The target is a DUF3850 domain-containing protein from Flavobacteriales: MKVHRLKLQQPYFEDVFYNRKEFEVRKNDRDYQVGDRLVLFEDPTENTLHKYVMKDIKYILEGGQFGIEPGYVVLGLKEIPNAGNLIDAINEMRLQENINITENRKIITKNNNNFTL

The starting design is a 69-residue minibinder: MTAKEVIAEYDYLVSVAESNMALLKALKKAGRYKEYKKHRKEFRKDLEENMVALGMEAIKVLEEMRKNQ

Predicted starting complex, target first:
Amino acid sequence: MKVHRLKLQQPYFEDVFYNRKEFEVRKNDRDYQVGDRLVLFEDPTENTLHKYVMKDIKYILEGGQFGIEPGYVVLGLKEIPNAGNLIDAINEMRLQENINITENRKIITKNNNNFTL
Amino acid sequence: MTAKEVIAEYDYLVSVAESNMALLKALKKAGRYKEYKKHRKEFRKDLEENMVALGMEAIKVLEEMRKNQ
Repeated sequence: MKVHRLKLQQPYFEDVFYNRKEFEVRKNDRDYQVGDRLVLFEDPTENTLHKYVMKDIKYILEGGQFGIEPGYVVLGLKEIPNAGNLIDAINEMRLQENINITENRKIITKNNNNFTL
Repeated sequence: MTAKEVIAEYDYLVSVAESNMALLKALKKAGRYKEYKKHRKEFRKDLEENMVALGMEAIKVLEEMRKNQ
């Protein structure tokens, strides 16, 4: 499994993050293979830390067909259950450890909605 | 790593990120744009590496926890 690190600007980052967009169109410059992992970073403004989401490649359509430029690929994306981003993974771990997160819930919930790391 | 260790490392990285954002804000406000750009680039690179490494470890830990249930 190879891990590919890519930047993705809004609004496409949000669409992938919330699984509204389940694909990526990219230059075929990285030897993409089915079963490889993408780490997609929000292309940050000066006031925003990088935010990421991880997806696994489940399908590859090569360009040069269907109006897609040769030298490009369409990557079909698969969710990583409960661990596609670090906040979801941490929250799932806290639930599994029976750690009481209610004490700080308002702070953590706000940060989850505006994750800027 | 254990789940508790992953959670603790995440909390540490958040605190480091908050400190670096405060420094970046201070540099920009002081007009020290060359230092701001250099520190921002280094900080973003280090944070990305650390968060990805922790994210990959977190996936492994969650998979192990599911096997033990």

The site spans a target helix bearing Leu86, Ile90 and Met93, strands bearing Arg5, Val39 and Phe41, and a loop around Leu49. The binder's first helix lies against the target helix, while its second reaches all three regions. All structures and outcomes here are computed predictions, not measurements. Each variant is compared with the baseline, the best binder design so far, and its substitutions are kept only where stated.

Q: Does binding survive Leu54→Asn intact?

A: No, it is predicted to weaken. Either side chain at this second-helix position rests against target Leu86. A polar amide is probably a poorer partner for that hydrophobic residue than leucine is.

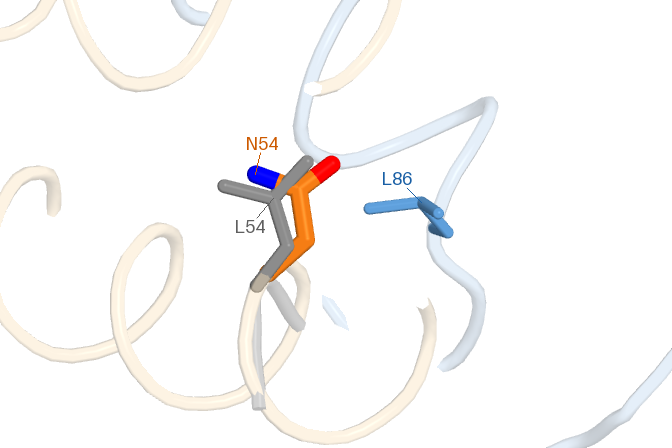
Leu54→Asn beside target Leu86, with the old side chain gray, the new one orange and the target blue. These views use one predicted model apiece and draw its polar contacts as dashes; the discussion ignores those that don't recur across predictions.

Q: Do Ile7→Leu and Leu62→Ala make the association less stable?

A: Yes, the modelled association is less stable. Leu7, in the first helix, keeps isoleucine's partners. In the second, Leu62 lies against target Ala89, Glu92 and Met93, whereas alanine only grazes the target. Lost packing is the likely cost, though this pair alone cannot establish that.

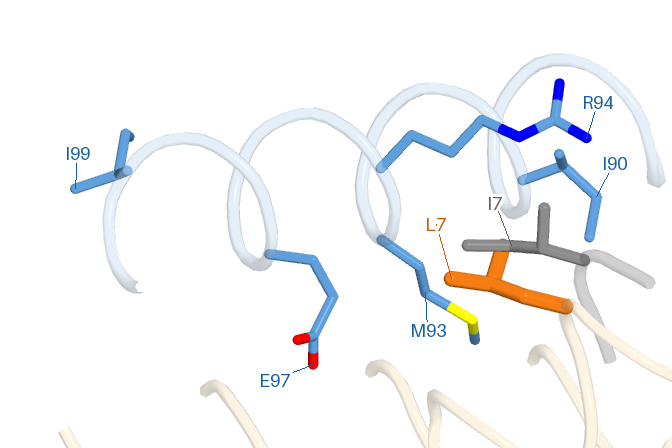
Ile7→Leu near target Ile90, Met93 and Arg94.

Q: How does binding shift, if at all, with Ile7→Leu alone?

A: It shows no appreciable predicted shift. Both isomers cover target Ile90, Met93 and Arg94, so the branching seems unimportant. This points to Leu62→Ala as the liability in the previous variant.

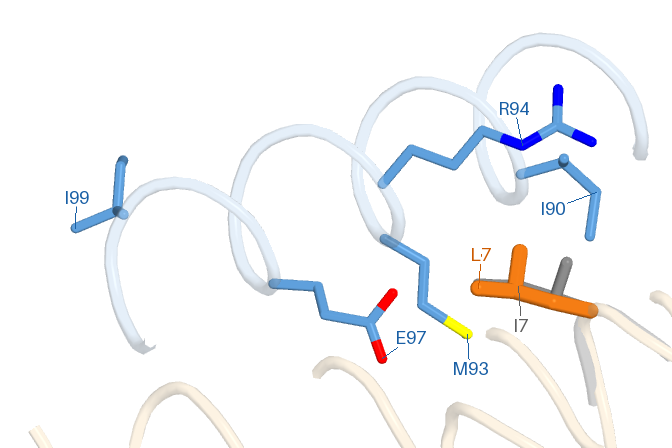
Ile7→Leu with target Ile90, Met93, Arg94 and Glu97.

Q: In which direction does Arg44→Gly move affinity?

A: Neither; predicted affinity is about the same. Arg44, in the binder's second helix, leans on target His50, while glycine has no lasting partner. That contact appears to contribute little.

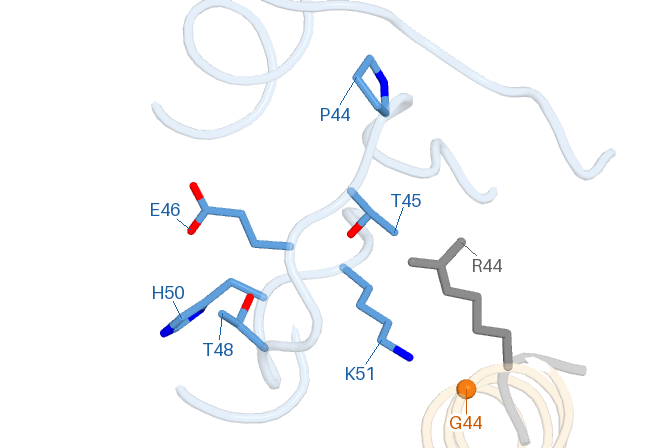
Arg44→Gly beside target Thr45, Glu46, Thr48 and His50.

Q: Would Arg44→Glu with Glu49→Asp bind any differently from the baseline?

A: No, essentially no differently in the model. Glu44 gives up target His50 and just brushes Thr48. Further along the helix, Asp49 forms a salt bridge with target Arg5, which glutamate hardly reached. The effects may both be small, or may cancel.

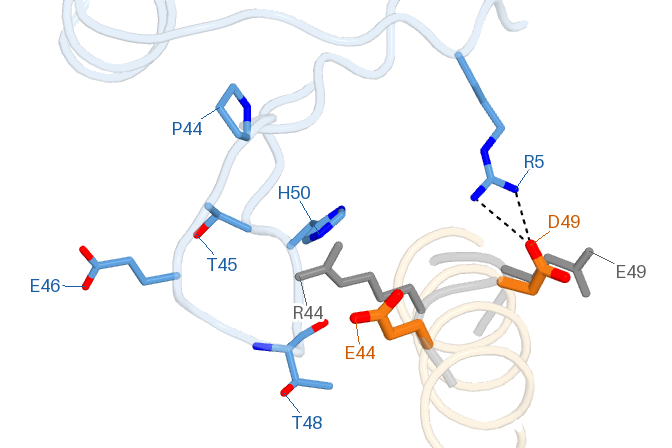
Arg44→Glu and Glu49→Asp with target Arg5, Thr48 and His50.

Q: Does Ile7→Leu with Ile59→Phe raise, lower or preserve binding?

A: It lowers predicted binding sharply. Leu7 is neutral alone, which implicates position 59 in the second helix. Isoleucine there fits against target Ile80 and Ala83. Phenylalanine leaves Ile80 and spreads over target Met54, Ala89 and the stretch from Asn82 to Asn85, suggesting that the ring is too large for the original niche.

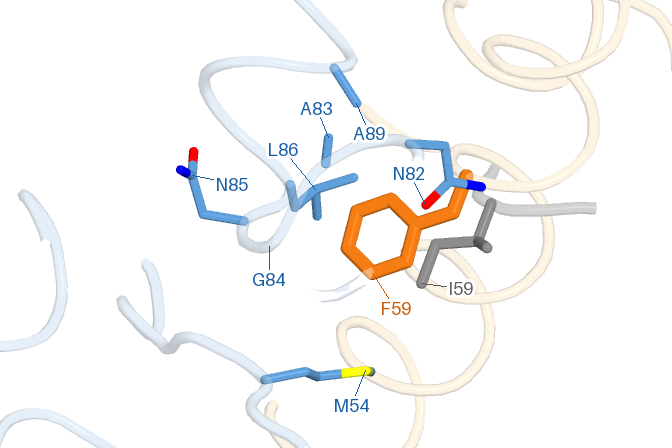
Ile59→Phe among target Met54, Asn82, Ala83 and Ala89.

Q: Does binding come through Leu54→Gln and Ile59→Leu intact?

A: No, it is expected to weaken greatly. Gln54 still meets target Leu86, and Leu59 still meets target Ile80 and Ala83, but binder Met51 moves off Leu86. A polar group beside that leucine is again a plausible cost, although the altered shape at binder position 59 may also matter.

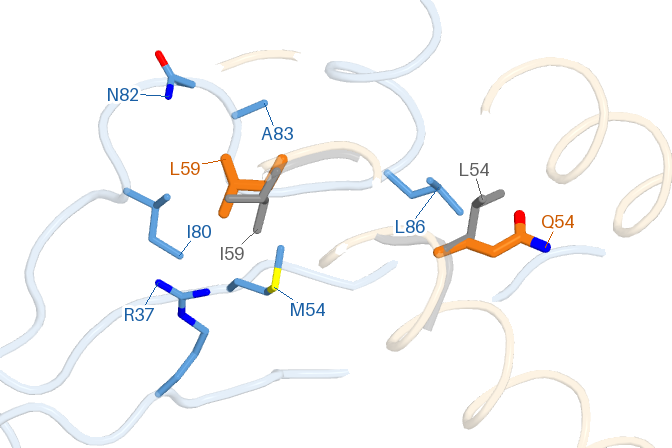
Leu54→Gln and Ile59→Leu with target Ile80, Ala83 and Leu86.

Q: Do Val52→Phe and Gly55→Phe make the association less stable?

A: No, computed stability is about the same. Both sit in the second helix. Phe52 trades target Phe41 for Tyr52, and Phe55 covers target Tyr52, Met54 and Leu86, which glycine scarcely reached. Binder Glu48 and Leu54 lose target Phe41 and Leu86 respectively, so the new packing may merely replace the old.

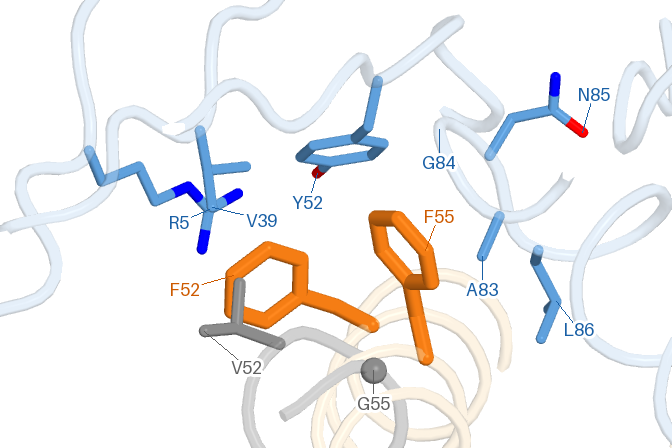
Val52→Phe and Gly55→Phe near target Arg5, Val39, Tyr52 and Leu86.

Q: How does binding shift, if at all, with Leu47→Pro and Ala58→Phe?

A: It shifts far downward in the prediction. Originally, Leu47 touches target Leu49, and Ala58 skims target Leu86, Ala89 and Met93. The variant cannot be placed reliably, so its contacts are unknown. Proline may disrupt the second helix, phenylalanine may crowd the interface, or both.

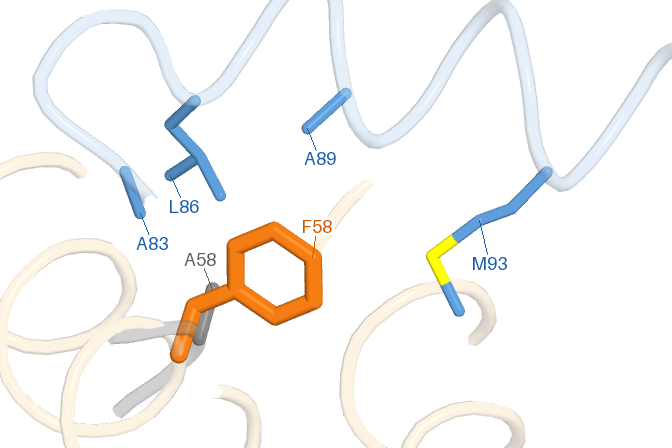
Ala58→Phe with target Ala83, Leu86, Ala89 and Met93.

Q: In which direction do Ala3→Ser and Leu47→Asn move affinity?

A: Upward; predicted affinity rises, and this variant becomes the baseline. Ser3, early in the first helix, stays against target Met93 and adds a hydrogen bond to target Glu97, which alanine's methyl group cannot offer. Asn47 keeps the contact with target Leu49, while binder Arg40 and Arg44 engage target Thr48. Either substitution could supply the gain.

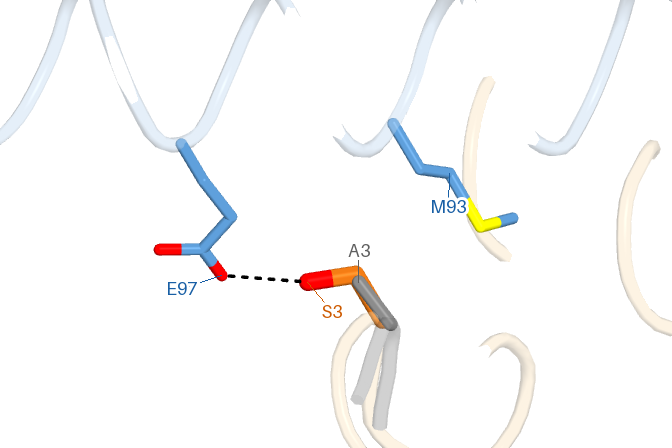
Ala3→Ser beside target Met93 and Glu97.

Q: Would Ile7→Leu with Val52→Phe bind any differently from the baseline?

A: Yes, more weakly in the model. Leu7, previously tolerated, adds target Ile90. Phe52 keeps target Val39 and Phe41 but exchanges Tyr52 for Arg5 and Met54. The ring probably suits these strands less well than valine, a cost that binder Phe55 may have masked earlier.

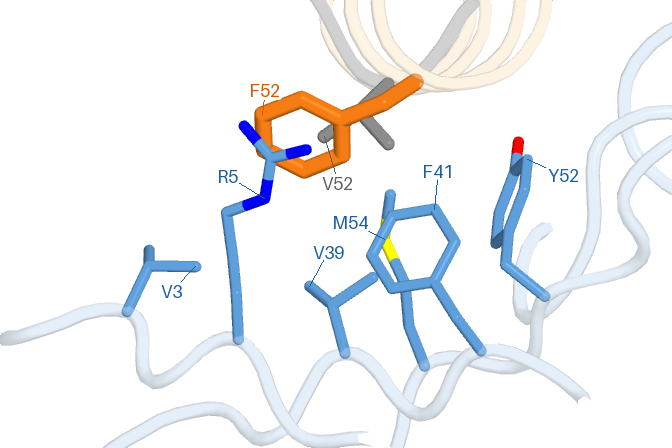
Val52→Phe with target Arg5, Val39, Phe41, Tyr52 and Met54.

Q: Does Ile7→Leu with Ala22→Glu raise, lower or preserve binding?

A: It preserves predicted binding. Leu7 again lies on target Ile90, Met93 and Arg94. Position 22 in the first helix has no steady partner before or after, so its new charge probably has little to act on.

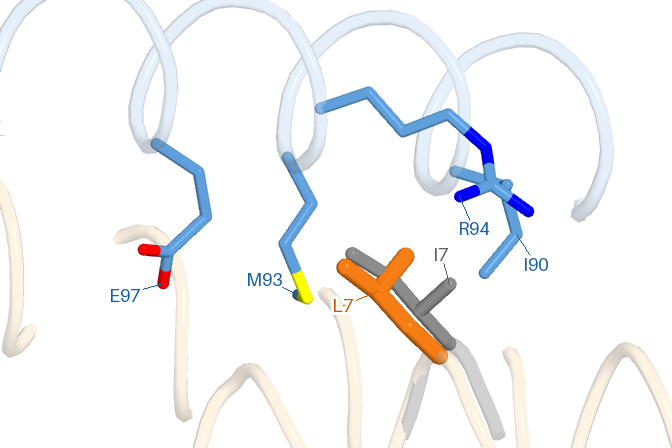
Ile7→Leu facing target Ile90, Met93 and Arg94.

Q: Does binding survive Ser3→Asp and Met21→Asn intact?

A: No, it is predicted to weaken. Asp3 replaces the hydrogen bond to target Glu97 with a close approach of negative charges. Asn21, later in the first helix, hydrogen-bonds to target Thr48 where methionine packed. Repulsion is a likely explanation, but the two substitutions are not separated.

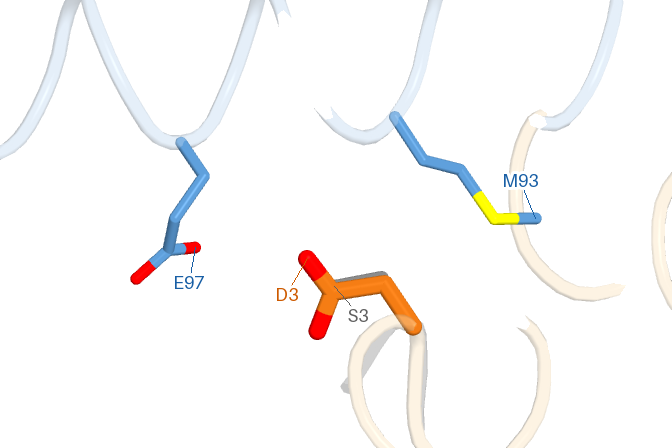
Ser3→Asp beside target Met93 and Glu97.

Q: Do Asn47→Phe and Val52→Met make the association less stable?

A: Yes, computed stability falls. Phe47 still touches target Leu49, but binder Arg40 and Phe43 lose their packing on that loop. Met52 reaches target Arg5 while leaving Phe41 and Tyr52. Extra bulk at either position may spoil the fit.

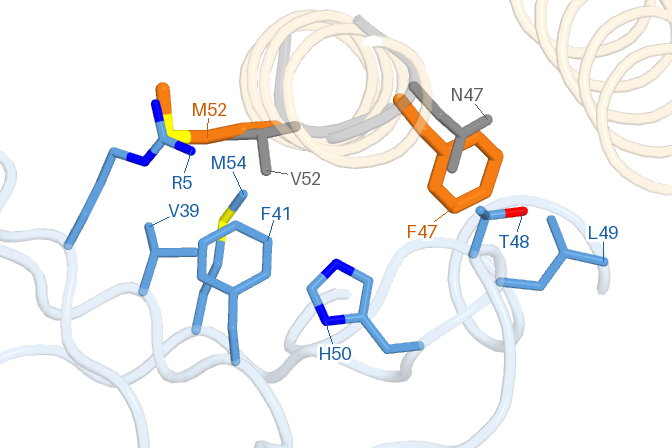
Asn47→Phe and Val52→Met with target Arg5, Val39, Phe41 and Leu49.

Q: How does binding shift, if at all, with Glu18→Asp and Met51→Leu?

A: It shifts upward in the prediction, and both substitutions join the baseline. In the second helix, Met51 touches target Leu86 and makes a backbone hydrogen bond with target Tyr52; leucine instead nestles against target Leu49 and Tyr52. Its branched shape may suit that hydrophobic patch. Position 18, in the first helix, has no steady contact, though an indirect contribution remains possible.

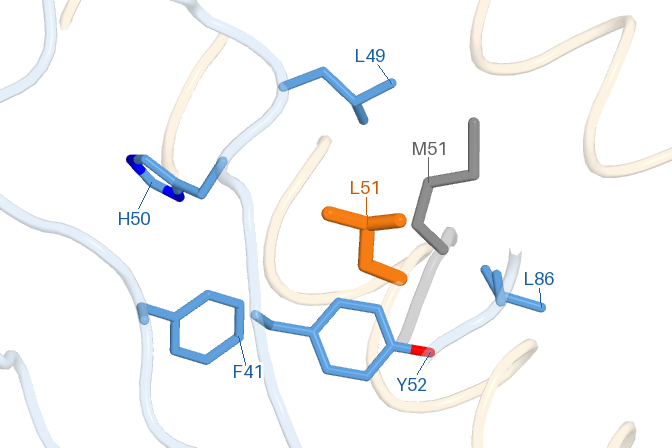
Met51→Leu among target Phe41, Leu49, Tyr52 and Leu86.

Q: In which direction do Arg40→Lys and Met65→Thr move affinity?

A: Neither; affinity is expected to stay about level. Lys40 swaps a hydrogen bond to the backbone of target Thr45 for a salt bridge with target Glu46. Near the far end of the second helix, Thr65 keeps target Gln96 but loses Met93. These outlying positions seem tolerant.

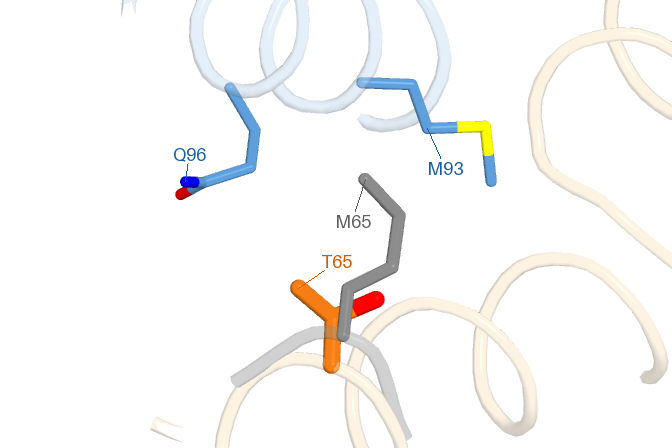
Met65→Thr beside target Met93 and Gln96.

Q: Would Leu13→Met bind any differently from the baseline?

A: Yes, more strongly in the model, so it is carried forward. Both side chains at this first-helix position only graze target Leu49. Elsewhere, binder Tyr10 gains target Ile87, while hydrogen bonds to target Thr48 and His50 disappear. The contacts do not clearly explain the gain.

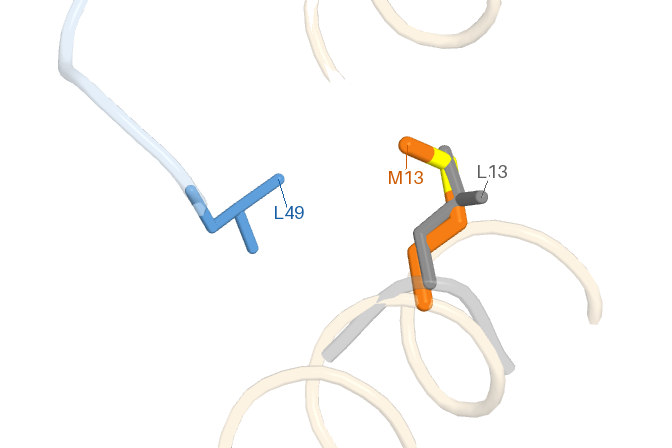
Leu13→Met near target Leu49.

Q: Does Met56→Trp raise, lower or preserve binding?

A: It lowers predicted binding greatly. Met56, in the second helix, lies on target Arg37 and Met54. Tryptophan keeps Arg37 but leaves Met54 for target Met1 and Val3, and binder Val52 loses target Val39. The rigid indole probably cannot settle where flexible methionine does, and new salt bridges elsewhere do not compensate.

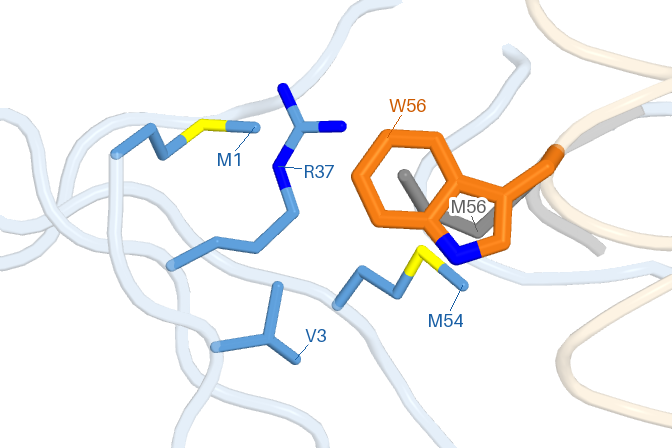
Met56→Trp with target Met1, Val3, Arg37 and Met54.

The best design, predicted to bind far better than the start, carries Ala3→Ser, Leu13→Met, Glu18→Asp, Leu47→Asn and Met51→Leu: MTSKEVIAEYDYMVSVADSNMALLKALKKAGRYKEYKKHRKEFRKDNEENLVALGMEAIKVLEEMRKNQ

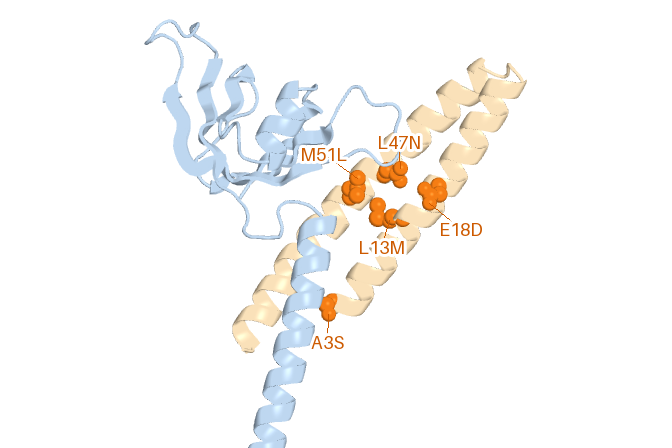
The final complex, with the target pale blue, the binder pale orange and the substituted side chains as orange spheres.

The predictions favor a largely hydrophobic binder face. Binder Val6, Ile7, Tyr10, Leu54, Val61 and Leu62 cover the target helix, with leucine also acceptable at position 7. Against the strands and adjoining loops, they favor nonpolar side chains of moderate size: binder Leu51, Val52, Met56 and Ile59.

Around that core, they favor neutral polar residues, with Ser3 beside target Glu97 and Asn47 hydrogen-bonded to the backbone of target Thr48, although these two are supported only as a pair. Binder Met13 helps for unclear reasons, while positions 22, 40, 44 and 65 tolerate the changes tried.

The predictions disfavor a polar amide at binder position 54, shortening Leu62, and large rings at 56 or 59. Less certainly, they also argue against extra bulk at 52, a negative charge at 3, and combining proline at 47 with a ring at 58.